The target is fructose PTS transporter subunit IIA from Bacillaceae.

Target sequence: MYRKENISVNENIQTQLEAFERIAELAVSNGIADSKQAVVDGLLQREKESTTGFMEGFAIPHTKTTAVTEASVIILKTNDGIEWNSLDGSPVRFIISLLIPESEAGTTHLTLLSALSRMLIHSDVREQLMQANNATEILTVLTSVMQSN

Starting antibody Fv, numbered sequentially along each chain: VH: DVQLQESGPSLVKPSQTLSLTCSVTGDLNILGLLSWIRKFPGNRLEYMGFVFLDGHTVYNPSLKSRISITRDTSKNQYYLDLNSVTTEDTATYYCANRFQFYWGQGTLVTVSA VL: DIVLTQSPATLSVTPGNSVSLSCRASQSVRKSLHWYQQKSHESPRLLIKYAKNSVSGIPSRFSGSGSGTDFTLSINSVETEDFGMYFCQQDDDESFTFGGGTKLEIK

Co-folded model of the target and the binder:
Amino acid sequence: MYRKENISVNENIQTQLEAFERIAELAVSNGIADSKQAVVDGLLQREKESTTGFMEGFAIPHTKTTAVTEASVIILKTNDGIEWNSLDGSPVRFIISLLIPESEAGTTHLTLLSALSRMLIHSDVREQLMQANNATEILTVLTSVMQSN
Amino acid sequence: DVQLQESGPSLVKPSQTLSLTCSVTGDLNILGLLSWIRKFPGNRLEYMGFVFLDGHTVYNPSLKSRISITRDTSKNQYYLDLNSVTTEDTATYYCANRFQFYWGQGTLVTVSA
Amino acid sequence: DIVLTQSPATLSVTPGNSVSLSCRASQSVRKSLHWYQQKSHESPRLLIKYAKNSVSGIPSRFSGSGSGTDFTLSINSVETEDFGMYFCQQDDDESFTFGGGTKLEIK
């Protein structure tokens, strides 16, 4: 699920739309999706329902679409905070995006979103992720948390 | 918009199981978790537990041996079972959404012989 | 096990005056501290989230401050509809805790 090539740090992204475009770009270039526009549109449509901005700089934008061929997580860590209408009002700097094939929407979707939610309610995990400086460190934290759960 | 409504019996005898339903209208944000909270006579509030969308639960340790929180996603309903009740379990019971801050109206349950 | 201690337990005030309500946590909850108002026979009403953030539909006379262990709810120019119970609540760990409440009553 978590792959180093799907984690990009030091991103110079200024808006939520730019973040969605970057997620879609990585998704296509890494073979996760076959259409940038379908991924961007799905992320935008989900965000219209309610914010995916969590707290203390985290967001979990996610979508289900036929353009995605394998359930995947794409992570962006940005240099600047991005306005996201987050639950706590904080700008977002750590983005964990979940991309789900439409065929898996009922089971894989809920399981993966719930696992992310269980991870991110812990402030020590959020602090470790925010202090990580590269994709390898982020992957190490995520792998450690999954094994402990 | 999300609306939460508690339902169930208003009177339960000691040693029985208290069973309540929370009916949800609208869609909860995936970051919103369904929780049960109770208010005792004398205005003390106690968190009881919550459930994630996949059914995983976290319970208040003081209740862990007696509590069960479950859900039925097809009915958009969440359930509270509290076993082996005593008169000390008399309270107003609420369901609430953890991160979106929606609350039901509450239901008073009296535990009495 | 995070304990929230609210003080005072009861606060009597003449409408038009300003008040401050205190909530102290037994360990740091960062900014994950929320304030509720509860009137008799009503559900709790969220006033302030994350220590100081405004909530849509709540009058601006309500404000919050603090972080870590010491938090304050301020009510400028108390109105008659403000009387009731006030609770703080934290959610920095897996389980939530509530303070014991402050009763705001007319002097």

Every structure and binding outcome described here comes from computation rather than experiment.

## Design 1: heavy-chain L31M

With heavy-chain L31M applied, predicted binding is essentially maintained. Leu31, in CDR-H1, lies against target Thr52, Phe54 and Ile60. Methionine keeps the two hydrophobic partners and exchanges Thr52 for target Ser117. Either nonpolar side chain seems able to cover this patch, and the parent sequence, meaning the best design so far, retains leucine.

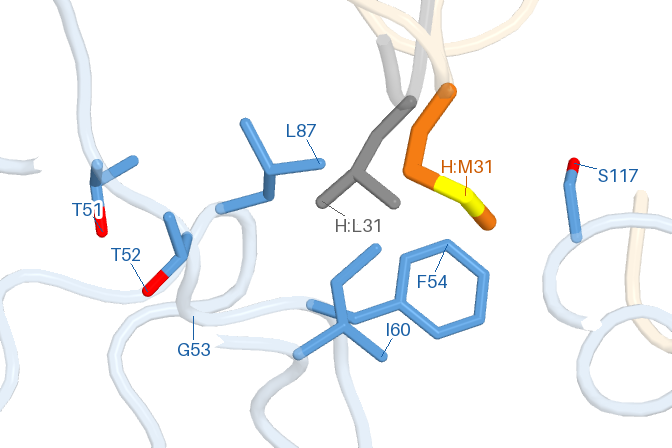
Heavy-chain L31M near target Thr52, Phe54, Ile60 and Ser117, with the old side chain gray, the new one orange and target residues blue. Here and below, any dashes link polar atoms that lie close in one sampled model; a bond that most other predictions lack is treated as absent in the text.

## Design 2: heavy-chain L53V

In this binder, heavy-chain L53V boosts predicted binding. Leu53, in CDR-H2, touches target Leu110, whereas valine meets both Leu110 and Ser114. Neighbouring heavy-chain Asp54 now hydrogen-bonds to Ser114 through its side chain instead of its backbone. The shorter, branched residue may let the loop settle more snugly against the target helix. The edit is carried forward.

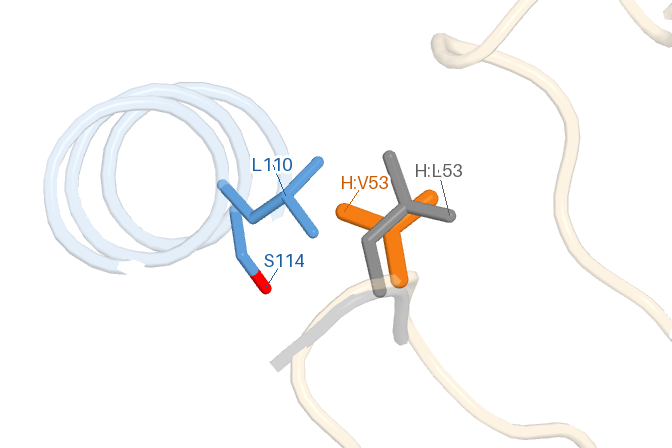
Heavy-chain L53V beside target Leu110 and Ser114.

## Design 3: light-chain N53Q

Per the model, binding after light-chain N53Q moves neither up nor down appreciably. Asn53, in CDR-L2, hydrogen-bonds to the backbone of target Asp88. Glutamine offers the same amide on a longer stem and makes the same bond, which probably explains the tie. Asparagine stays.

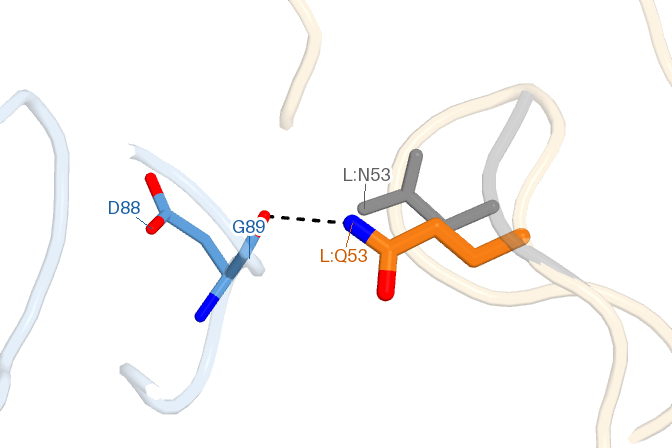
Light-chain N53Q beside target Asp88 and Gly89.

## Design 4: heavy-chain F99L

The binder with heavy-chain F99L is expected to bind less avidly than the parent sequence. Phe99, in CDR-H3, spans a hydrophobic cluster of target Phe54, Met55, Leu87 and Ile121. Leucine reaches the first three but misses Ile121, and the salt bridge from light-chain Asp92 to target Arg126 also disappears. Although some packing is gained elsewhere, the cluster appears to favor the breadth of a ring, and Phe99 is retained.

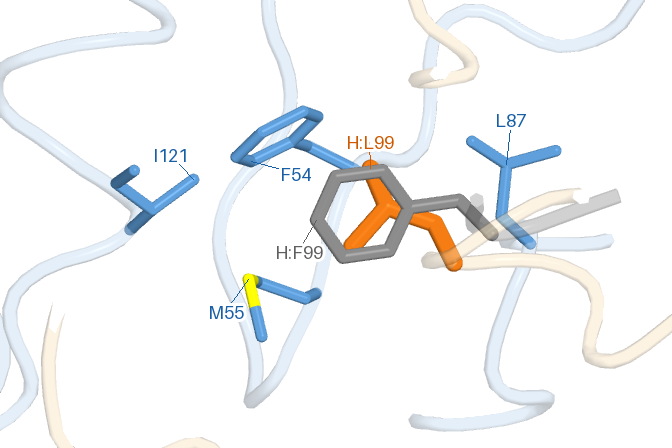
Heavy-chain F99L among target Phe54, Met55, Leu87 and Ile121.

## Design 5: light-chain R30D

When light-chain R30D is present, the binder's hold on the target is predicted to loosen. Arg30, in CDR-L1, hydrogen-bonds to target Ser123 and forms a salt bridge with target Glu127. Aspartate loses both interactions and puts a negative charge near the glutamate. Turning attraction into repulsion is the likely cost, and the edit is discarded.

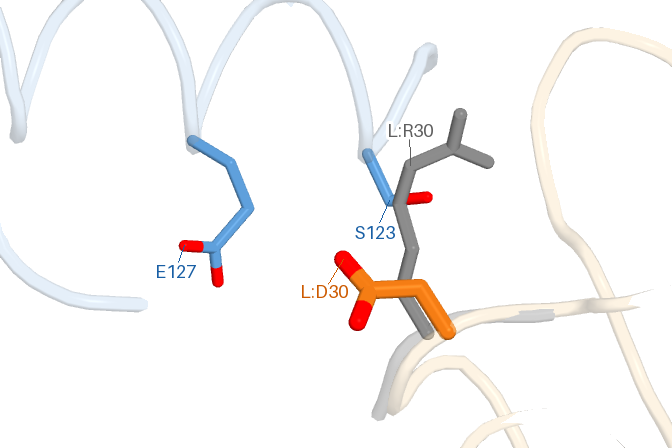
Light-chain R30D near target Ser123 and Glu127, with the old binder laid onto the new pose.

## Design 6: light-chain E94M

The computed binding outlook for light-chain E94M is likely neutral. Glu94, in CDR-L3, rests against target Ile121 and His122, and methionine does the same. This suggests that the position supplies surface contact and that its charge matters little here. The parent sequence keeps glutamate.

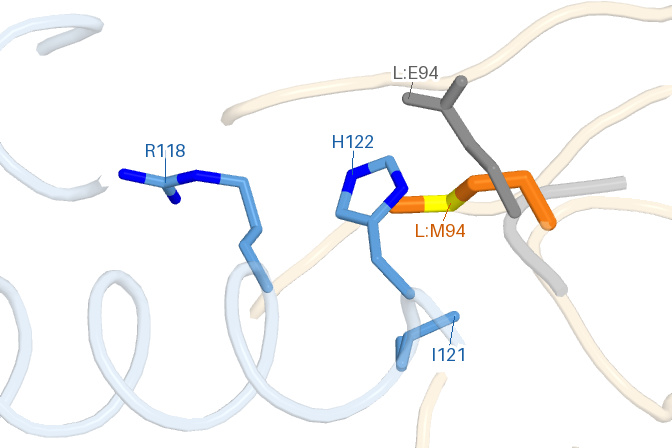
Light-chain E94M near target Arg118, Ile121 and His122.

## Design 7: light-chain Y50N

With light-chain Y50N applied, predicted binding is greatly reduced. Tyr50, in CDR-L2, lies across Leu87 and Asp88 in a target loop. Asparagine gives up that packing and hydrogen-bonds to target Glu56 instead. A small polar group apparently cannot replace the broad aromatic surface, even with new hydrogen bonds elsewhere. Tyrosine stays.

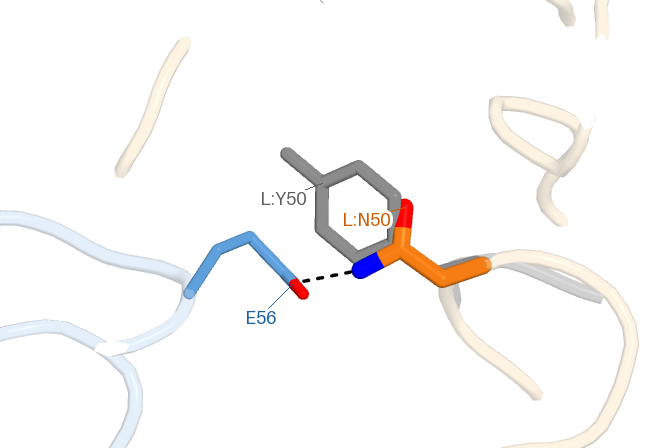
Light-chain Y50N near target Glu56, with the old binder laid onto the new pose.

## Design 8: heavy-chain F52M

In this binder, heavy-chain F52M sharply reduces modelled binding. Phe52, in CDR-H2, covers Ser117, Arg118 and Ile121 on a target helix. Methionine trades Ile121 for target Ser114, and nearby heavy-chain Asp54 loses its salt bridge to Arg118. The rigid ring may both cover the helix and position its neighbours in a way that a flexible chain cannot. The edit is dropped.

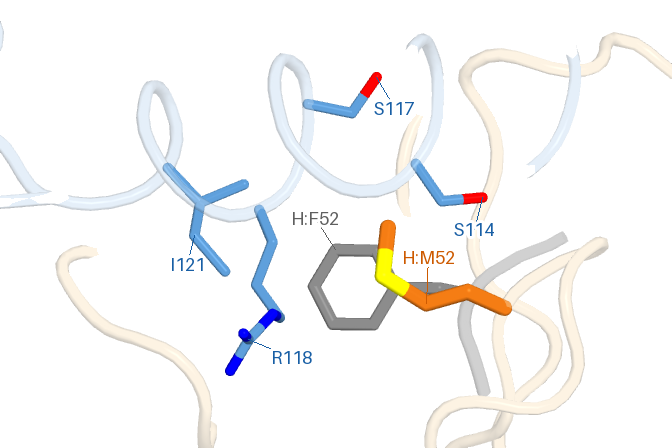
Heavy-chain F52M beside target Ser114, Ser117, Arg118 and Ile121.

## Design 9: light-chain K49L

Per the model, binding after light-chain K49L moves steeply downward. The framework residue Lys49 only grazes target Leu87, while leucine packs against target Met55 and Asp88. However, the whole pose shifts. Light-chain Arg30 loses its salt bridge to target Glu127, and heavy-chain Asp27 approaches the similarly charged target Glu49. These wider changes probably outweigh the local gain, and lysine is retained.

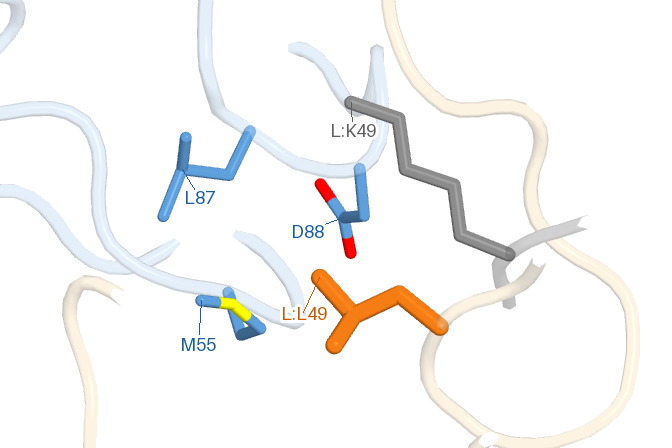
Light-chain K49L near target Met55, Leu87 and Asp88.

## Design 10: light-chain N53G

The binder with light-chain N53G is expected to bind about as avidly as the parent sequence. Glycine loses the hydrogen bond to the backbone of target Asp88 and makes no lasting contact of its own. Since asparagine, glutamine and glycine all fare alike, that bond seems to contribute little. The parent sequence is unchanged.

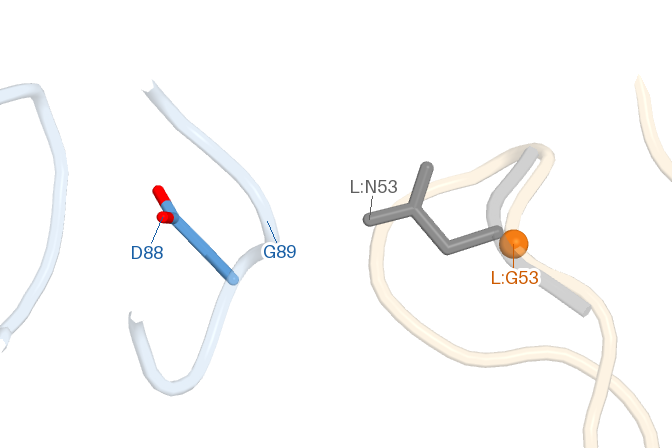
Light-chain N53G beside target Asp88 and Gly89.

## Design 11: light-chain D91F

When light-chain D91F is present, the binder's hold is predicted to loosen greatly. Asp91, in CDR-L3, only brushes target Met55, and phenylalanine finds no consistent partner, so the direct contacts do not explain the loss. Elsewhere, hydrogen bonds vanish between heavy-chain Asn29 and target Thr51 and between light-chain Asp93 and target His122. The bulky ring may disturb the antibody's own loops. Aspartate stays.

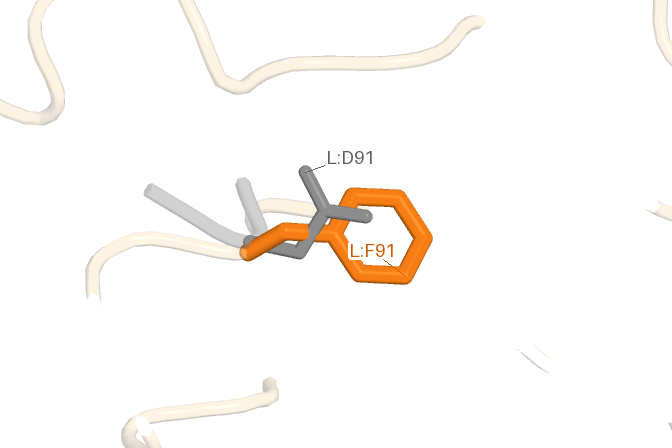
Light-chain D91F, with no target residue close enough to be drawn.

## Design 12: heavy-chain H56D

The computed binding outlook for heavy-chain H56D is negative. His56, in CDR-H2, leans on target Arg118. Aspartate replaces that packing with a salt bridge, while heavy-chain Phe99 loses touch with target Met55. Because heavy-chain Asp54 already pairs with Arg118, a second carboxylate may add too little to repay the loss of the ring. Histidine is retained.

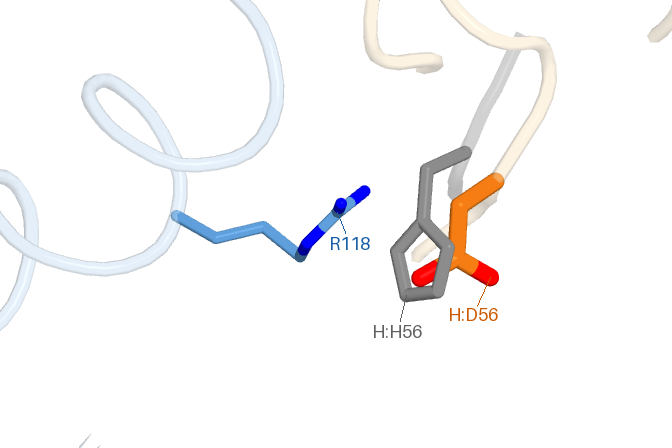
Heavy-chain H56D beside target Arg118.

## Design 13: light-chain D92H

With light-chain D92H applied, predicted binding is enhanced. Asp92, in CDR-L3, makes a salt bridge and a backbone hydrogen bond to target Arg126, whereas histidine merely skims target Ser123. The gains appear at other light-chain positions: Arg30 forms a salt bridge with target Glu56, Tyr50 reaches target Met55, and Asp93 bonds to the backbone of Ser123 while giving up its bond to target His122. Removing one charge from this acidic loop may let its neighbours engage more favorably. The edit joins heavy-chain L53V in the parent sequence.

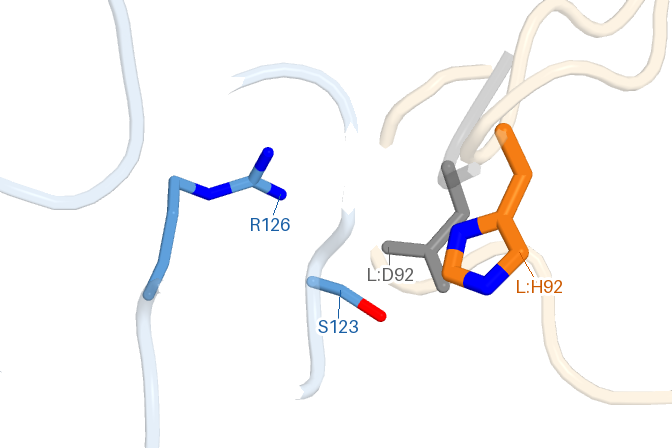
Light-chain D92H near target Ser123 and Arg126.

## Design 14: light-chain D93Y

In this binder, light-chain D93Y reduces predicted binding. Asp93, in CDR-L3, sits against target His122 and hydrogen-bonds to both the backbone and side chain of target Ser123. Tyrosine makes only glancing contact with target Ile121 and Ser123. A compact hydrogen-bond acceptor seems better suited to the start of this helix, and new contacts from light-chain His92 do not make up the difference. The edit is discarded.

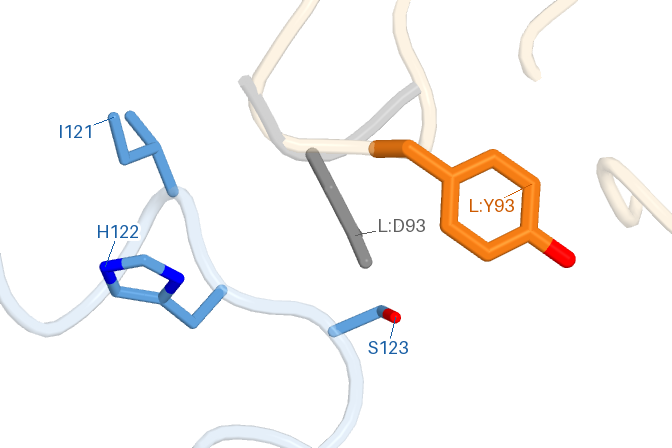
Light-chain D93Y near target Ile121, His122 and Ser123.

## Design 15: heavy-chain I30D

Per the model, binding after heavy-chain I30D moves upward relative to the parent sequence. Ile30, in CDR-H1, touches target His62 and Leu113. Aspartate keeps both contacts and adds a hydrogen bond to His62 and a salt bridge with target Arg46. Adjacent heavy-chain Leu31 also gains packing against His62 and Leu113. The carboxylate probably satisfies polar partners that isoleucine cannot, and the edit is carried forward.

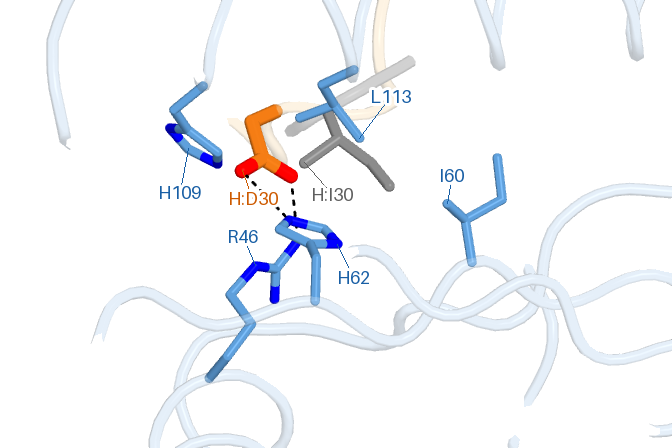
Heavy-chain I30D among target Arg46, Ile60, His62, His109 and Leu113.

## The resulting antibody

The best design combines heavy-chain I30D and L53V with light-chain D92H, and it is predicted, with a confidently modelled interface, to bind far better than the starting antibody.

Final sequence: VH: DVQLQESGPSLVKPSQTLSLTCSVTGDLNDLGLLSWIRKFPGNRLEYMGFVFVDGHTVYNPSLKSRISITRDTSKNQYYLDLNSVTTEDTATYYCANRFQFYWGQGTLVTVSA VL: DIVLTQSPATLSVTPGNSVSLSCRASQSVRKSLHWYQQKSHESPRLLIKYAKNSVSGIPSRFSGSGSGTDFTLSINSVETEDFGMYFCQQDHDESFTFGGGTKLEIK

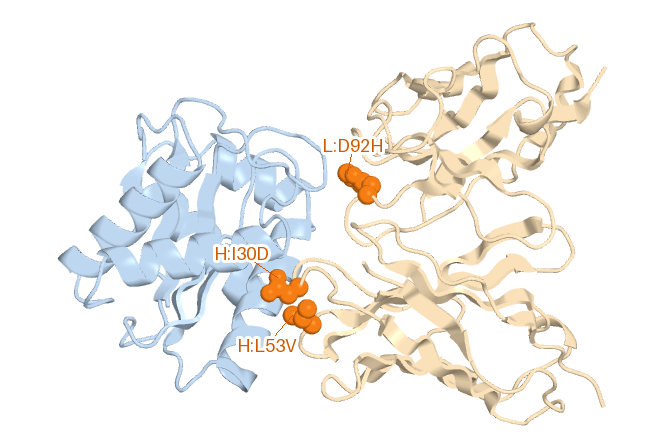
The whole final complex, with the target pale blue, the binder pale orange and the side chains that differ from the start shown as orange spheres.

## What this target wants from a binder

The predictions favor an interface carried by three aromatic residues. Heavy-chain Phe99 covers target Phe54, Met55, Leu87 and Ile121, heavy-chain Phe52 lies on the target helix at Ser117 and Arg118, and light-chain Tyr50 rests on target Met55, Leu87 and Asp88. Around them, the heavy chain does best with a nonpolar residue at 31, compact valine at 53 and histidine rather than aspartate at 56.

The favored polar residues each have specific partners: heavy-chain Asp30 with target Arg46 and His62, light-chain Arg30 with target Glu56 and Glu127, and light-chain Asp93 with target Ser123. Light-chain position 92 prefers histidine to aspartate, while light-chain positions 53 and 94 tolerate the replacements tried.

The predictions argue against removing the three rings, reversing the charge at light-chain position 30, placing bulky aromatics at light-chain positions 91 or 93, or changing light-chain Lys49 to leucine. They also favor judging an edit across the whole interface, since a residue can gain a salt bridge while modelled binding falls, or lose one while it rises.